Interviewer: The target is a T9SS type A sorting domain-containing protein from a Rhodothermaceae bacterium: MRGARTSIQRDPAEIPNGFTLSQNYPNPFNPQTKIEFEMKDGGFAKLKVYDVLGREVATLVDEHLAAGKYTATFNAANTLASGTYVYQLEVAGHRLSGKMMLVK

The starting nanobody, numbered sequentially along its chain, is: QVQLQESGGGLVQAGGSLRLSCAASGRLSDNIVMAWFRQTPGKEREFVAAIDLNDGNTLYADSVKGRLTISRGNAKNTVSLQMNVLKPDDTAVYYCAALDVTEDGWETYWGQGTQVTVSS

Designer: Every structure and effect described here comes from a computed prediction, not a measurement.

Interviewer: What does the binder change N31->W do?

Designer: N31, in CDR1, hydrogen-bonds to target K99. The predicted effect is strongly negative. Tryptophan rests against K99, but the hydrogen bond is gone, suggesting that this lysine is better served by a small polar partner than by a large ring. The starting design remains the template, the best design so far and the basis for the next mutant.

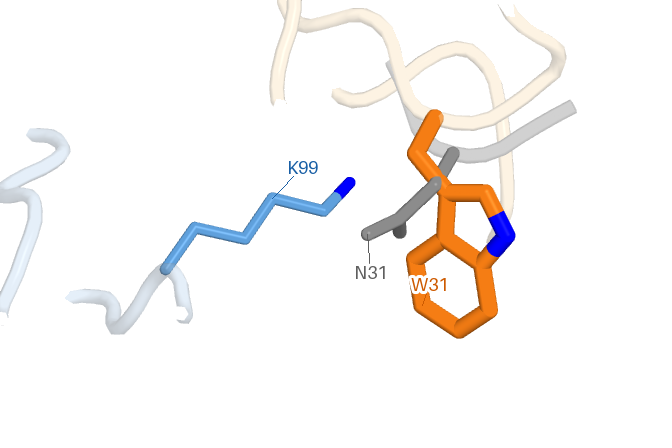
N31->W is shown beside target K99, with the old side chain gray, the new one orange and the target residue blue. These views use one predicted model apiece and draw its polar contacts as dashes; a bond that most other predictions lack is treated as absent in the text.

Interviewer: How about N31->L + D104->E?

Designer: Binder N31 has that bond to K99, while D104 in CDR3 only grazes target R95. The pair is expected to hurt badly and is dropped. The mutant cannot be placed reliably on the target, so there are no new contacts to read. Leucine's side chain cannot hydrogen-bond, which fits the tryptophan result, but the change at 104 may contribute too.

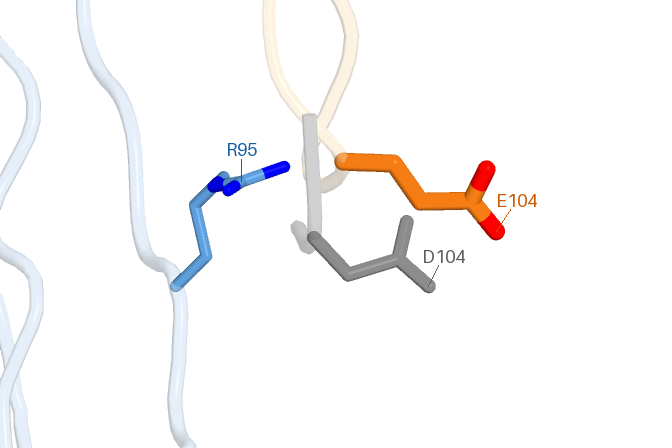
D104->E is shown with target R95.

Interviewer: What happens with E103->R + G105->S?

Designer: Both sit in CDR3. E103 lightly touches target R95, L96 and S97, and G105 skims R95 and S97. The predicted effect is positive, and this mutant becomes the template.

R103 hydrogen-bonds to the backbone of target F19, lies against L96 and makes a backbone-to-backbone hydrogen bond with S97. S105 just brushes S97, and binder N31 now also packs against target K99. Arginine's long reach may anchor the loop along the target strand, and it is a natural donor to a backbone carbonyl. Still, the changes arrive together, so neither can take sole credit.

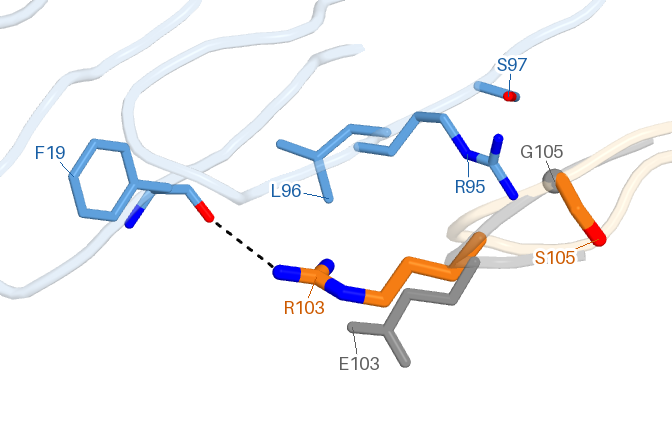
E103->R + G105->S is shown with target F19, R95, L96 and S97.

Interviewer: And L59->F + R103->A?

Designer: L59, in CDR2, sits against target S82, G83 and V103, and binder R103 has the contacts just described. This mutant is expected to hurt a great deal, so the template stands. F59 touches target G83, M101 and V103. A103 keeps the backbone bond to S97 but loses F19 and L96. Elsewhere, binder F37 gains target L53, and binder L99 loses target T84. Either the missing arginine side chain or the bulkier ring could be responsible, or both.

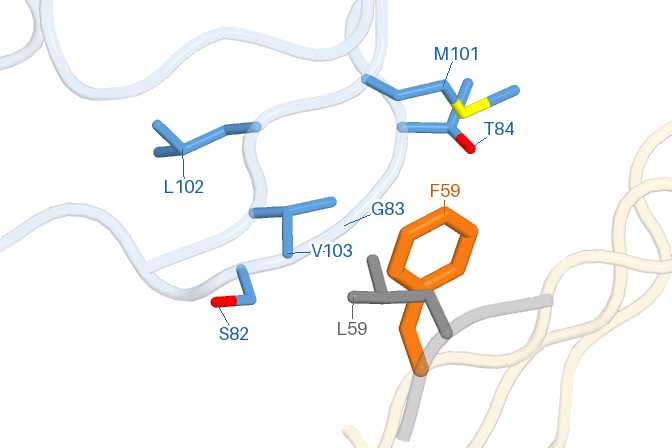
L59->F is shown with target S82, G83, T84, M101, L102 and V103.

Interviewer: What does V33->W do?

Designer: V33, in CDR1, nestles against target T84 and K99. The predicted effect is large and negative, and valine stays. Tryptophan keeps both neighbors and reaches target M101, while binder L59 loses target S82. The contacts alone don't explain so large a drop. Perhaps the rigid ring is too big for the space and disturbs the fit around it.

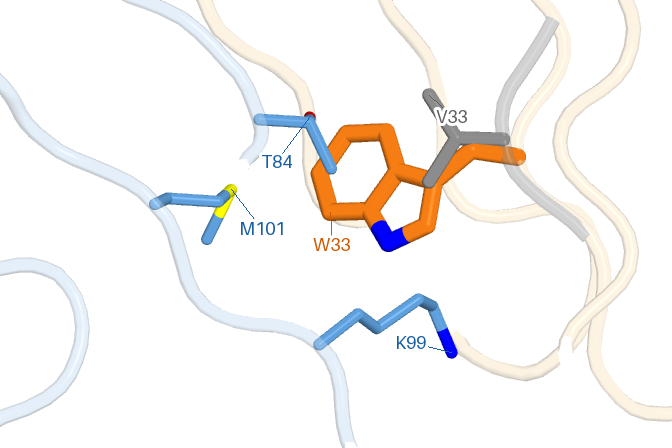
V33->W is shown with target T84, K99 and M101.

Interviewer: What about T102->N, in CDR3?

Designer: Binder T102 has only a glancing contact with target S97. The predicted effect is neutral, and the change is not carried forward. Asparagine touches S97 just as lightly, so neither polar side chain seems to contribute much to the interface.

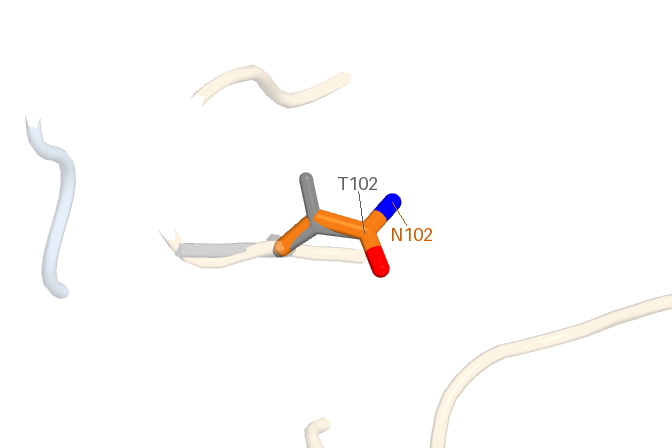
T102->N is shown with no target residue close enough to draw.

Interviewer: How does T58->A fare?

Designer: T58, in CDR2, has no consistent contact with the target. The change is expected to hurt, so threonine is kept. Alanine makes no consistent contact either, which leaves the result unexplained. One possibility is that threonine, which favors extended backbones, helps position the neighboring binder residue L59.

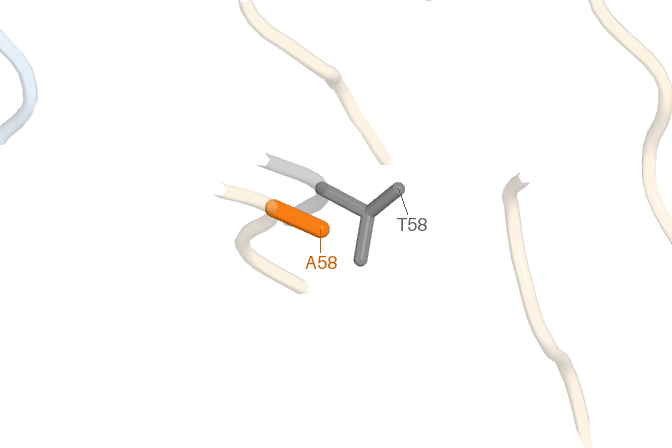
T58->A is shown with no target residue near enough to include.

Interviewer: What comes of S105->G + E107->T?

Designer: In CDR3, S105 brushes target S97, and E107 has no stable partner on the target. The predicted effect is negative, and both changes are discarded. The restored glycine grazes target Q88 and S97, while T107 finds no steady contact. Glycine may loosen the loop, or losing the glutamate's charge may matter. This mutant cannot separate the two.

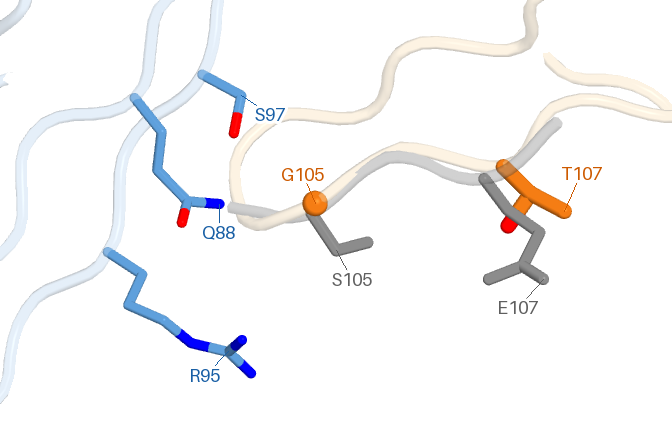
S105->G + E107->T is shown with target Q88, R95 and S97.

Interviewer: And V33->I?

Designer: Binder V33 still rests on target T84 and K99. This change is expected to help, and it joins R103 and S105 in the template. Isoleucine holds both contacts and adds target M101. Around it, binder L59 trades target S82 for L102, binder W110 gains packing against target V52, and binder L99 loses target T84.

Tryptophan reaches M101 too, so touching that residue is not enough. The likely difference is size: isoleucine adds a single carbon and keeps valine's branched shape, which may fill the space without crowding it.

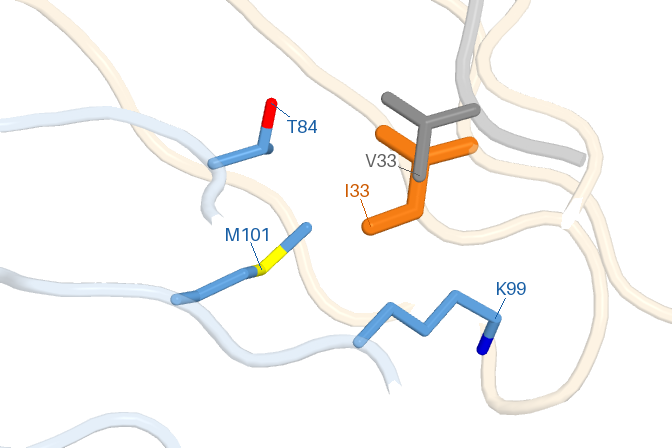
V33->I is shown with target T84, K99 and M101.

Interviewer: What does L59->S + D104->Y do?

Designer: Binder L59 now lies across target G83, M101, L102 and V103, and binder D104 leans on target R95. The predicted effect is negative, leaving the template as it is.

S59 hydrogen-bonds to the backbones of target G83 and L102 but packs only against M101, and Y104 contacts target L96 in place of R95. Binder K65 gains a hydrogen bond to the backbone of target K104, binder W106 gains one to target Q88, and binder L99 regains target T84. The new hydrogen bonds may not repay the loss of leucine's nonpolar packing, since polar groups must give up water to form them. The tyrosine could also be at fault.

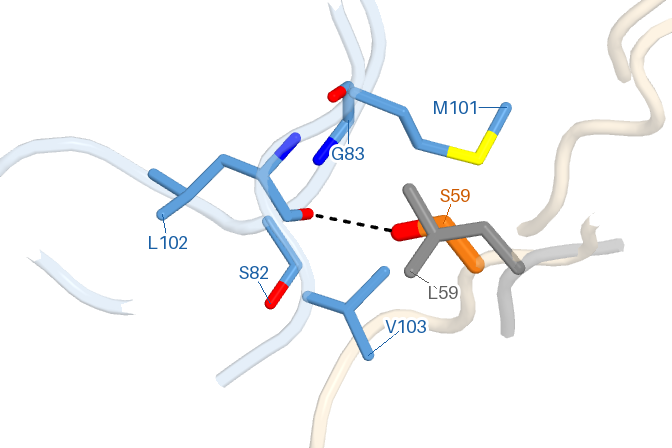
L59->S is shown with target S82, G83, M101, L102 and V103.

Interviewer: How about I32->V?

Designer: I32, in CDR1, only skims target K99. The change is expected to make little difference, and the template keeps isoleucine. Valine skims K99 in the same way, so a slightly smaller branched side chain appears to do the same job.

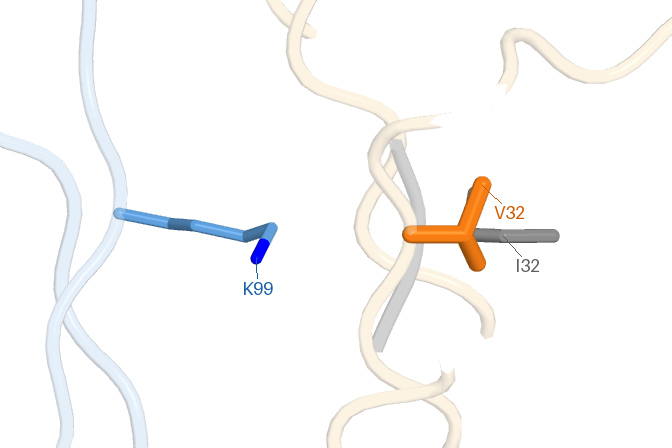
I32->V is shown with target K99.

Interviewer: What happens with N57->H?

Designer: N57, in CDR2, makes faint contact with target N27, P28 and M101. The predicted effect is about neutral, so the change is left out. Histidine settles against P28. Rings often pack well on proline, but this contact apparently adds little.

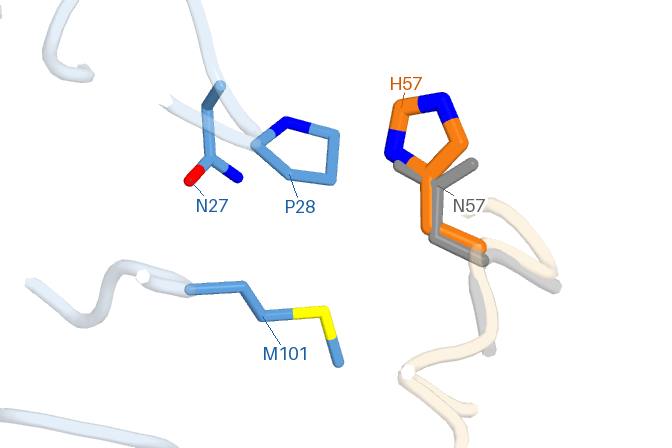
N57->H is shown with target N27, P28 and M101.

Interviewer: And L59->K?

Designer: Binder L59 covers the target patch of G83, M101, L102 and V103. Lysine is expected to hurt severely and is not adopted. No dependable binding arrangement emerges, so its contacts are unknown. A plausible reason is the cost of burying a charge against a largely nonpolar surface.

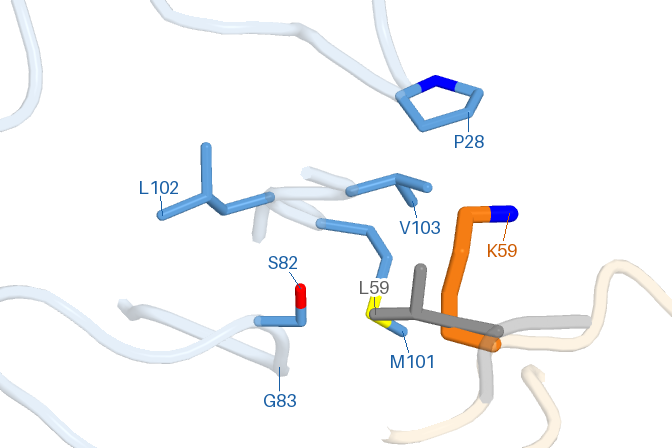
L59->K is shown with target P28, S82, G83, M101, L102 and V103.

Interviewer: What does I32->F do?

Designer: Binder I32 has just its light touch on target K99. Here the predicted effect is strongly negative, and isoleucine stays. Phenylalanine also hardly touches K99, but neighboring binder N31 loses its side-chain hydrogen bond and its packing with that lysine, making a backbone hydrogen bond instead. Since valine is tolerated, the ring's bulk probably reshapes CDR1 and shifts N31.

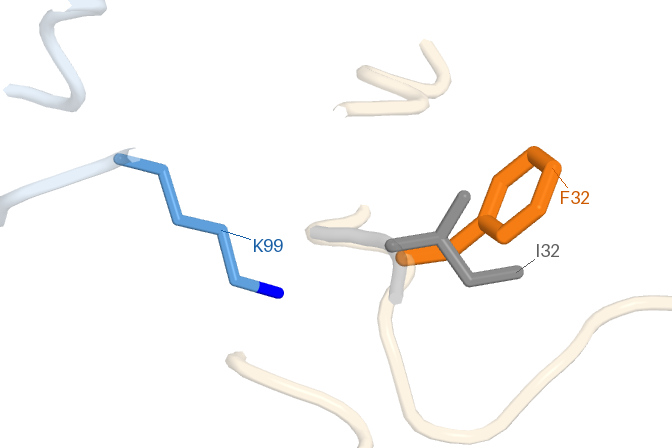
I32->F is shown with target K99.

Interviewer: How does D52->N fare?

Designer: D52, in CDR2, forms a salt bridge with target K99. The change is expected to hurt greatly, so the template retains aspartate. The mutant's position on the target is too uncertain to assign contacts. Asparagine is nearly the same size as aspartate but is neutral, which points to the negative charge as the thing K99 needs here.

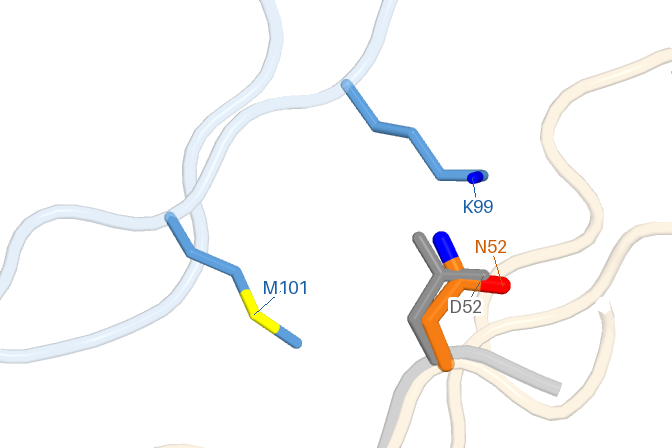
D52->N is shown laid onto the template's pose, with target K99 and M101.

Interviewer: What about L59->Y?

Designer: Binder L59 again starts against target G83, M101, L102 and V103. The predicted effect is sharply negative, and leucine remains. Tyrosine keeps M101 and V103 and reaches target P28, but gives up G83 and L102. Binder I33 loses target M101, and binder N31 stops packing against target K99, although binder F47 gains M101 and binder L99 gains T84. The ring seems to rearrange its surroundings, which would also fit the mutant containing F59.

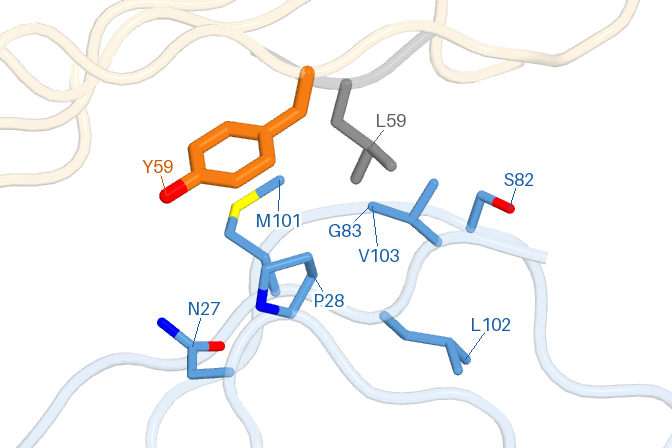
L59->Y is shown with target N27, P28, S82, G83, M101, L102 and V103.

Interviewer: Which design comes out best overall?

Designer: It carries V33->I + E103->R + G105->S. The predicted effect relative to the start is positive, and the interface is modelled with confidence. Its sequence is: QVQLQESGGGLVQAGGSLRLSCAASGRLSDNIIMAWFRQTPGKEREFVAAIDLNDGNTLYADSVKGRLTISRGNAKNTVSLQMNVLKPDDTAVYYCAALDVTRDSWETYWGQGTQVTVSS

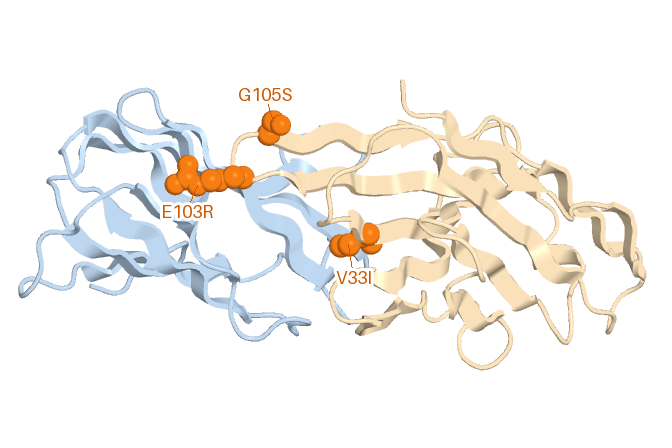
The whole final complex is shown with the target pale blue, the binder pale orange and the side chains that differ from the start as orange spheres.

Interviewer: So what does this target want from a binder?

Designer: The predictions favor polar partners around target K99: a negative charge at binder position 52 and a small hydrogen-bonding side chain at 31, with binder N54 also bonding to that lysine. Beside them, they favor medium-sized aliphatic residues, with isoleucine at 33 against target T84 and M101, leucine at 59 over target G83 and M101 to V103, and isoleucine or valine at 32. In CDR3 they favor R103 together with S105, the arginine reaching target F19 and the strand at L96 and S97.

The modelled interface also rests on positions that no mutant probes. Binder F37, T108 and W110 gather around target V52, binder E44 pairs with target R55, and binder F47 covers target S82 and G83. Binder L99 and W106 meet target V86, and binder V101 lies along target S97 to K99.

The predictions argue against aromatic rings at binder positions 31, 32, 33 and 59, lysine at 59, alanine at 58 and removing the charge at 52. They favor side chains that fit the available space and preserve the bonds to target K99 over those that merely add contacts.